# Fitting a nanobody to an acidic loop and a helical face

This site on the DUF6894 domain-containing protein from Alphaproteobacteria posed a mixed chemical problem. A loop crowded with carboxylates lay beside hydrophobic helix and strand residues, so a binder had to satisfy charged groups while covering nonpolar surface. All structures and effects described here were predicted, and none was measured.

Target sequence: MPRYYFDIDDIEKRPDDEGEELEGLNAARIHAVTLSGELLKNFPDRFWSVGQWNVSCRDETGLILFVLHFFAQEAPAMGIPRGQAHERP

Starting nanobody: QVQLQESGGGLVQAGGSLRLSCAASGNSIRGFLVGWYRQAPGKEREFVAGIYRGYTMYADSVKGRFTISRDNAKNTVYLQMNSLKPEDTAVYYCAAFDIRSAEYYWGQGTQVTVSS

Modelled complex:
């Protein structure tokens, strides 16, 4: 079976040097989604602290096959101090 | 199927250290997301630390004091707890999540008591 590597990148890059044998690319996609879902579920406060993190999938040759991006962006009104906002109608 | 057995709990004075072990049997947990959780009396169970491959995760309350690690040859995950505080008193549970099946396996817990 092909081997796939799932790298988790948040503030610090943490490569997967062990990998997982899976039946093919579709299995690797599902694996990445399932892993990501469980990480988000366990770390909801961490997600808001970091603001962005990714799960990348590489093959045995090191080629990146896909990246899952997870991020949040506050609305401009939430982050704009009073007196800097555009004039409202 | 996987069975998890925690060990290493006990009574320790504040500032002391303990090492918890989560030994797995029945199947390998090498590819699982493994975590430590704790529950103090009258409180909800809370996440403490987790490990997936080389990726480690810690609750803010234990960061810098606790270290999660694993030994694949022994099919075991460890939680080294240093600089223990009375508020660390809880039953500590090991949980392993099999990403392939989306199933959780839980241990029965080990008591950690930190006296002042």
């Amino acid at each position: 079976m092909p081997r796939y590597y799932f790298d988790i990148d948040d503030i610090e890059k943490r490569p997967d040097d062990e990998g997982e044998e899976l039946e093919g690319l579709n299995a690797a996609r599902i694996h990445a989604v399932t892993l990501s879902g469980e990480l988000l579920k366990n770390f909801p406060d961490r997600f808001w602290s970091v603001g962005q993190w990714n799960v990348s999938c590489r093959d045995e040759t090191g080629l990146i096959l896909f990246v899952l991006h997870f991020f949040a962006q506050e609305a401009p009104a939430m982050g704009i101090p009073r007196g800097q906002a555009h004039e409202r109608p | 199927q996987v069975q998890l057995q925690e060990s290493g709990g006990g009574l320790v004075q504040a500032g002391g250290s303990l090492r918890l072990s989560c030994a797995a049997s029945g199947n390998s947990i090498r590819g699982f997301l493994v975590g430590w959780y704790r529950q103090a009396p009258g409180k909800e169970r809370e996440f403490v630390a987790g490990i997936y491959r080389g990726y480690t995760m810690y609750a803010d309350s234990v960061k810098g004091r606790f270290t999660i690690s694993r030994d694949n040859a022994k099919n075991t995950v460890y939680l080294q707890m240093n600089s223990l505080k009375p508020e660390d008193t809880a039953v500590y549970y090991c949980a392993a999540f099999d990403i392939r099946s989306a199933e959780y396996y839980w241990g029965q817990g080990t008591q950690v008591t930190v006296s002042s």

Numbering runs sequentially along each chain, not by an antibody scheme. Target residues are labelled as such; all others belong to the nanobody.

## The CDRs across the site

The first mutant was L33T+G54N. In CDR1, L33 had rested against target E38 and L39, while G54 in CDR2 only grazed target R14. The pair boosted predicted binding and was carried forward. T33 kept the contact with target E38, and N54 hydrogen-bonded to the backbone of target P15. Y55 also gained contact with target L39 and a hydrogen bond to target W53. Better seating of CDR2 may have outweighed a lost salt bridge between R70 and target E18.

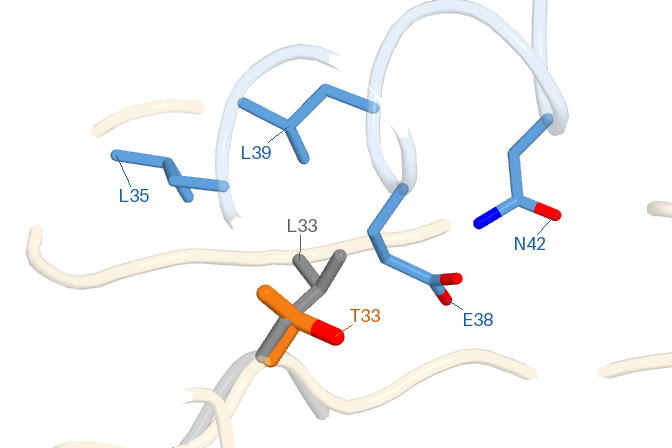
L33T near target L35, E38, L39 and N42, with the old side chain gray, the new one orange and target residues blue. These views use one predicted model apiece and draw its polar contacts as dashes; a bond that most other predictions lack is treated as absent in the text.

Next came Y52R+R100Y+Y104R. Y52 had covered target I8 and L35, R100 had formed a salt bridge with target E20, and Y104 had hydrogen-bonded to target E38 and K41. Modelled binding deteriorated, and the mutant was dropped. The pose shifted, R52 lost target I8, Y100 traded the salt bridge for a hydrogen bond, and R104 sat near the like charge of target K41. Any of these could have contributed.

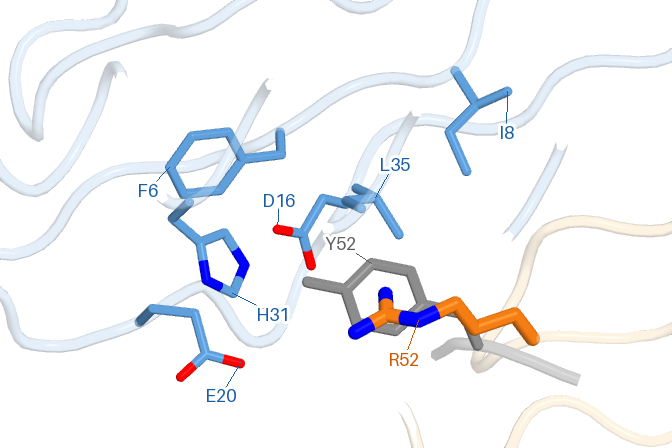
Y52R among target I8, D16, E20, H31 and L35.

In Y55F+I99Y, the original Y55 had touched target I8 and L39 and hydrogen-bonded to target D10 and W53. I99, in CDR3, had lain against target H31, T34 and L35. The computed complex appeared far less stable than the best design so far. No reliable pose emerged, so the missing hydroxyl at 55 and the added bulk at 99 were only suspects.

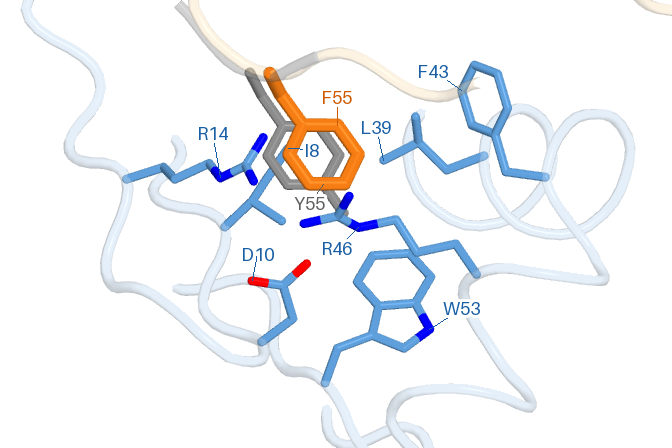
Y55F with target I8, D10, L39 and W53.

R53H+Y55P+Y104F altered those two hydrogen-bonding tyrosines, Y55 and Y104, along with R53, which had formed salt bridges with target D16, E18 and E20. The predicted verdict was strongly unfavorable, again without a dependable pose. Proline removes the aromatic ring and constrains the backbone, and phenylalanine lacks the hydroxyl, but the effects could not be separated.

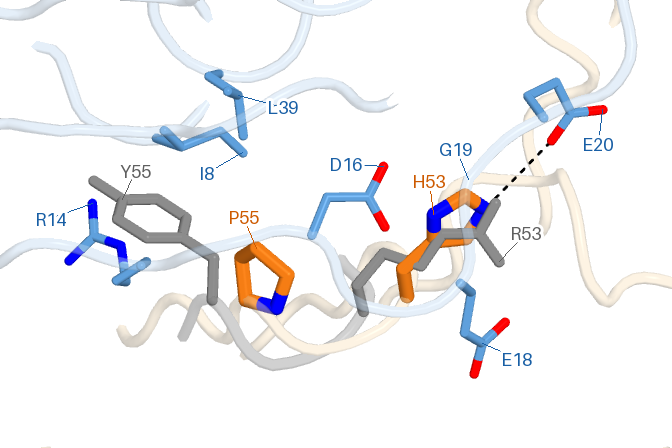
R53H and Y55P near target I8, D16, E18, E20 and L39.

## The acidic loop

R53H was then made alone, replacing the arginine that paired with the loop's carboxylates. It improved predicted binding and was kept. H53 hydrogen-bonded to target D16 and E20 and lay along target D16, E18, G19 and E20. Y52 gained a hydrogen bond to target H31, and R70 recovered its salt bridge. A close-fitting polar ring apparently mattered more here than a full positive charge. The preceding loss therefore probably came from Y55P, Y104F or both.

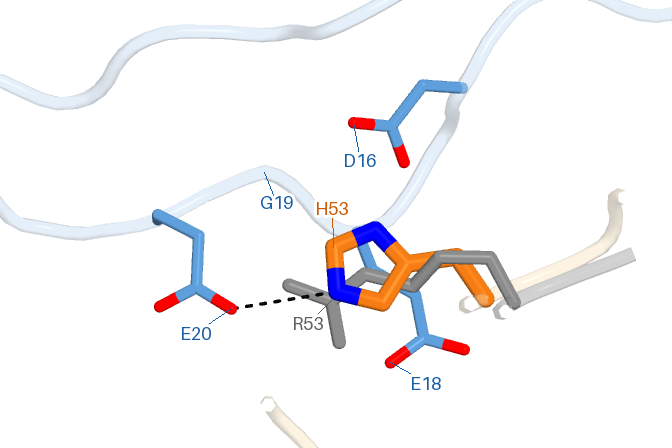
R53H beside target D16, E18, G19 and E20.

H53N exchanged that ring, with its broad contact along the loop, for a small amide. The substitution impaired modelled binding, so histidine stayed. N53 retained only a hydrogen bond to target D16 and contact with target E18, suggesting that polarity could not replace the ring's reach and surface.

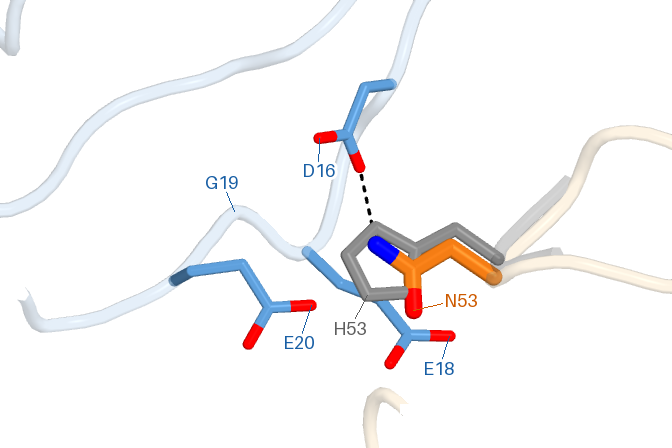
H53N beside target D16, E18, G19 and E20.

## The helical face and its surroundings

I99V+Y104R changed the isoleucine against target H31, T34 and L35 and the tyrosine bonded to target E38 and K41. Predicted binding improved, and both were carried forward. V99 reached the same helix residues with a smaller side chain. R104 formed a salt bridge with target E38, though it remained close to target K41, and the R70 bridge disappeared again. The new charge pair was a plausible benefit, but neither substitution was isolated.

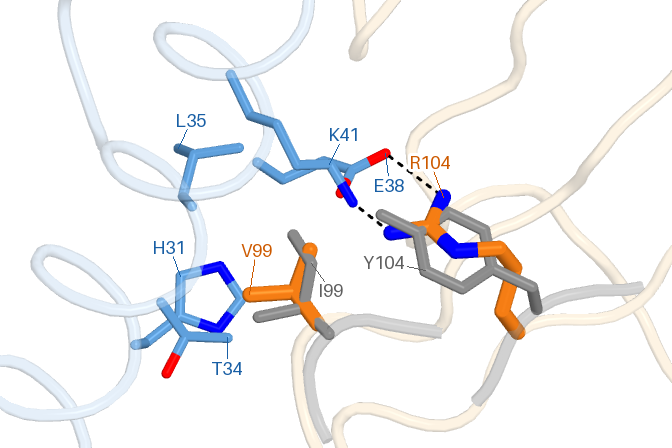
I99V and Y104R along target H31, T34, L35, E38 and K41.

A59I enlarged a CDR2 residue that had no consistent target contact. The modelled complex appeared about as stable as the best design so far, which remained unchanged. I59 merely brushed target F43, probably too lightly to matter.

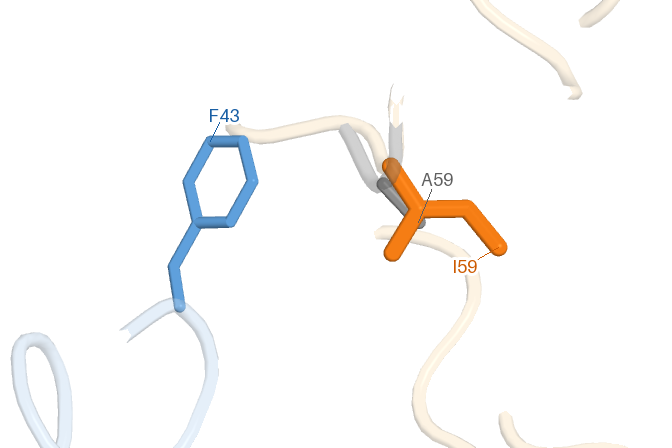
A59I near target F43.

N54H+T56Q+V99Y followed. N54 had bonded to the backbone of target P15, T56 had skimmed target R14, and V99 had met target H31, T34 and L35. The computed verdict was strongly unfavorable. H54 bonded instead to target D17 and E18, Q56 made no lasting contact, and Y99 lost target L35. Y55 also let go of target L39 and W53. Both mutants with tyrosine at 99 had fared badly, hinting at limited room, although each included other substitutions.

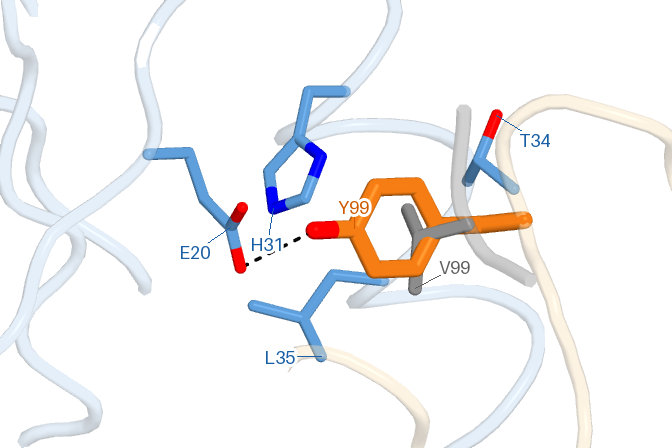
V99Y with target E20, H31, T34 and L35.

## CDR2 and its neighbors

Y55R replaced the tyrosine that spanned target I8, D10, L39 and W53. It weakened predicted binding and was not kept. Of those partners, R55 held only target I8, and it formed no salt bridge with target D10. This spot seemed to suit a ring for the nonpolar residues combined with a hydroxyl for the polar groups.

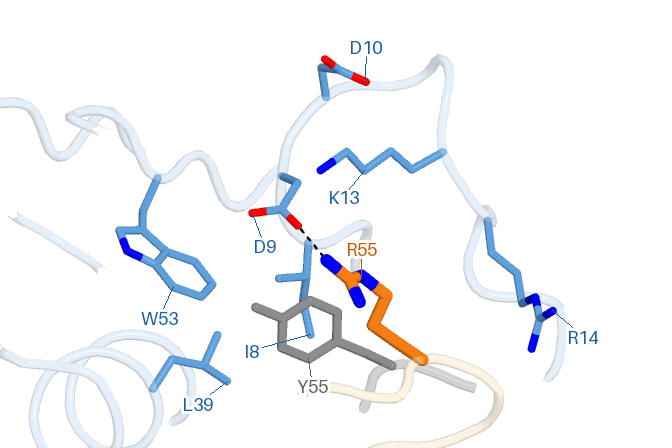
Y55R among target I8, D10, R14, L39 and W53.

G31S+Y58L+A59I involved three little-used positions: G31 had grazed target E20, and neither Y58 nor A59 had a steady partner. Together the substitutions boosted modelled binding and were adopted. S31 hydrogen-bonded to target E20, L58 brushed target F43, and both I59 and framework F47 settled against that phenylalanine. R70 regained its salt bridge with target E18. Since A59I alone had been neutral, the gain probably required at least one of its companions.

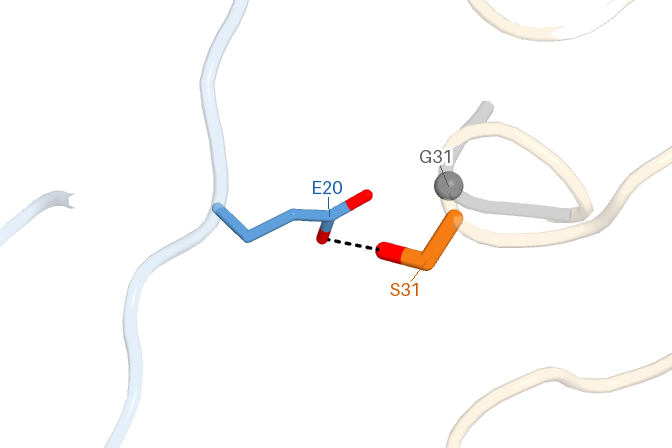
G31S next to target E20.

## Aromatic and charged contacts on both sides

F97H+R100K changed two CDR3 residues. F97 had covered target T34 and E38, while R100 had paired with target E20 and bonded to the backbone of target E21. Predicted binding deteriorated sharply. H97 hydrogen-bonded to target E38 but lost target T34, K100 made only glancing contacts, and Y55 lost its bond to target W53. Lysine kept the charge but apparently could not reproduce arginine's bonding geometry, though F97H may share the blame.

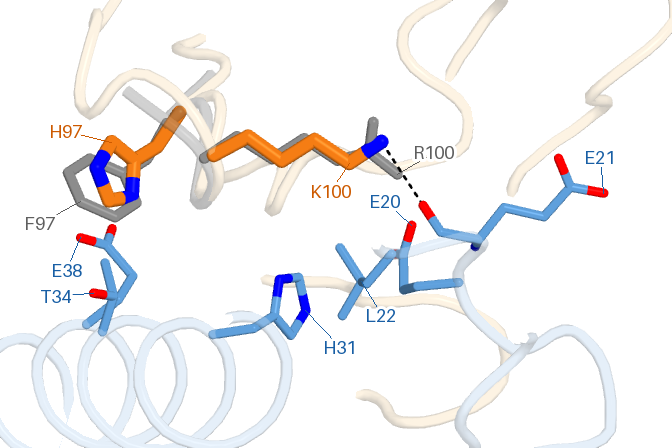
F97H and R100K near target E20, E21, H31, T34 and E38.

In R30L+Y52A, the original R30 had only skimmed target E18 and E20, whereas Y52 had hydrogen-bonded to target E20 and H31 and leaned on target L35. The computed complex appeared much less stable than the best design so far. L30 met target E18, but A52 scarcely reached target I8 and L35. Y55 lost target W53, and I59 lost target F43. Removing the well-connected tyrosine was the likelier cause.

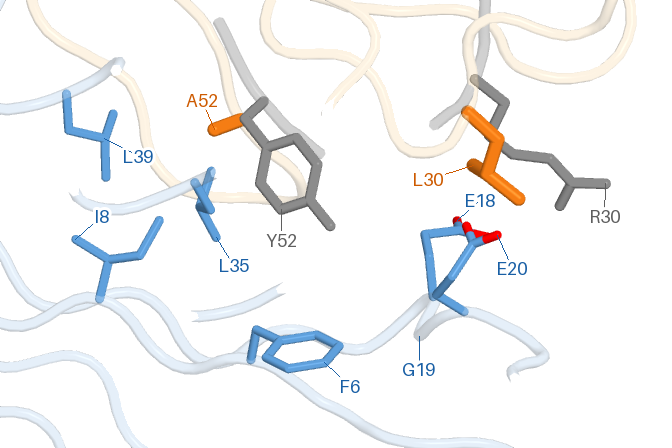
R30L and Y52A with target I8, E18, E20 and L35.

## The rim

S31G removed the serine's hydrogen bond to target E20. The predicted verdict was neutral, and serine stayed. G31 hardly reached the glutamate, so that bond seemed dispensable. The earlier three-part gain more likely involved positions 58 and 59.

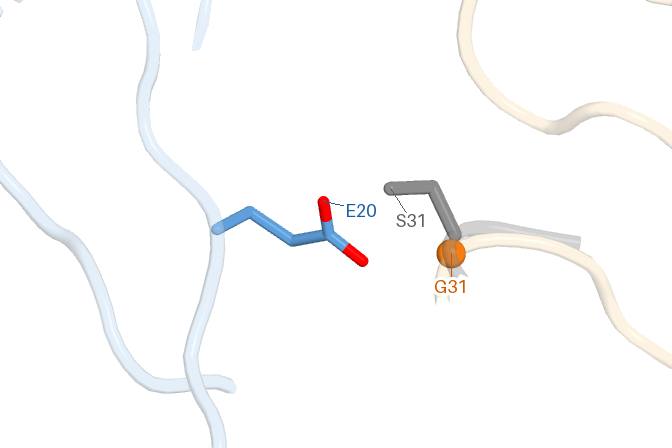
S31G next to target E20.

R104K replaced the arginine paired with target E38. It had no clear effect on modelled binding and was not adopted. K104 kept both the salt bridge and the proximity to target K41, suggesting that either cation could serve here.

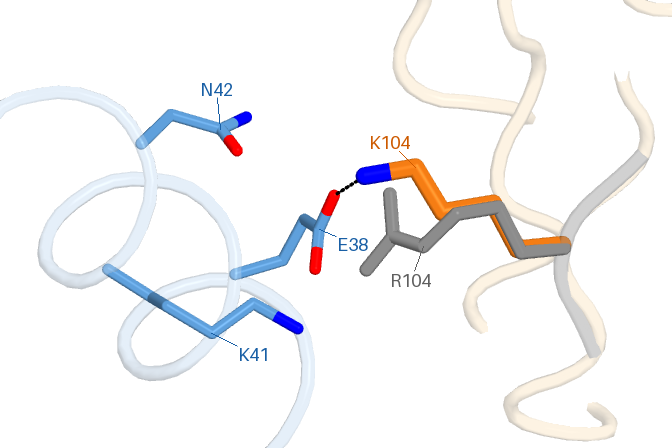
R104K with target E38, K41 and N42.

I59R put a charged side chain where isoleucine had rested on target F43. Predicted binding was essentially unaltered, and isoleucine was retained. R59 touched the ring only lightly, so close contact from position 59 appeared optional.

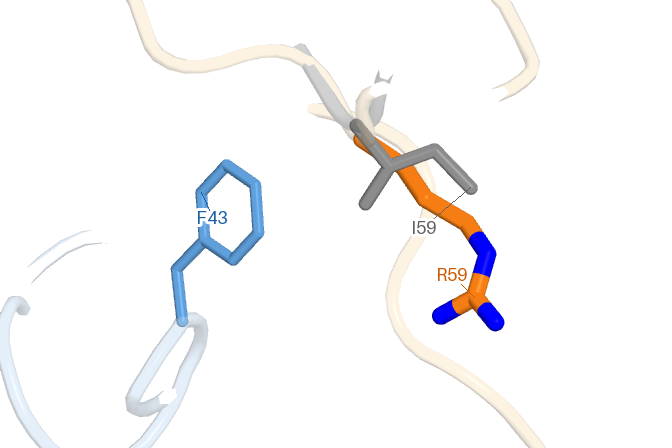
I59R near target F43.

## The loop and the helix together

H53R+R104Y restored two starting residues, replacing the histidine along the acidic loop and the arginine paired with target E38. Computed binding deteriorated greatly. R53 formed salt bridges with target E18 and E20 but lost target D16, and Y52 lost its hydrogen bonds to target E20 and H31. Y104 bonded to target E38 and K41 without a charge pair. The result agreed with the earlier preference for histidine, perhaps partly through its effect on Y52, though the two reversions were not separated.

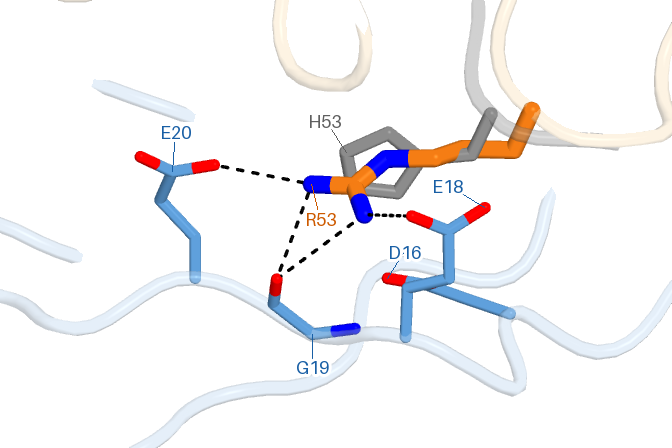
H53R beside target D16, E18, G19 and E20.

## What the target favors

The best design overall carried G31S+L33T+R53H+G54N+Y58L+A59I+I99V+Y104R. Its predicted binding was far better than that of the start, and its interface was modelled with confidence.

Final nanobody: QVQLQESGGGLVQAGGSLRLSCAASGNSIRSFTVGWYRQAPGKEREFVAGIYHNYTMLIDSVKGRFTISRDNAKNTVYLQMNSLKPEDTAVYYCAAFDVRSAERYWGQGTQVTVSS

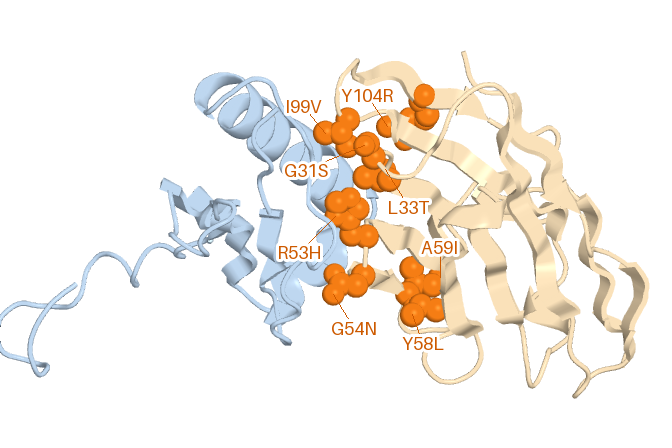
The whole final complex, with the target pale blue, the nanobody pale orange and side chains that differ from the start as orange spheres.

The predictions favored an interface centered on CDR2. The clearest evidence, from single substitutions, supported histidine at 53 along target D16 to E20 and tyrosine at 55 among target I8, D10, L39 and W53. Combined substitutions supported, less directly, Y52 between target E20, H31 and L35, and N54 at the backbone of target P15. In CDR3 they pointed to F97 and a compact aliphatic residue at 99 on the helix, with R100 at target E20. Position 104 accepted arginine or lysine opposite target E38, and positions 31 and 59 were tolerant.

The models argued against removing the ring or hydroxyl of Y52 or Y55, placing tyrosine at 99, or replacing R100, although most of those changes were tried only in combination. They also disfavored arginine at 53 or 55 despite the nearby carboxylates, suggesting that this acidic surface rewards shape and well-placed hydrogen bonds more than extra positive charge.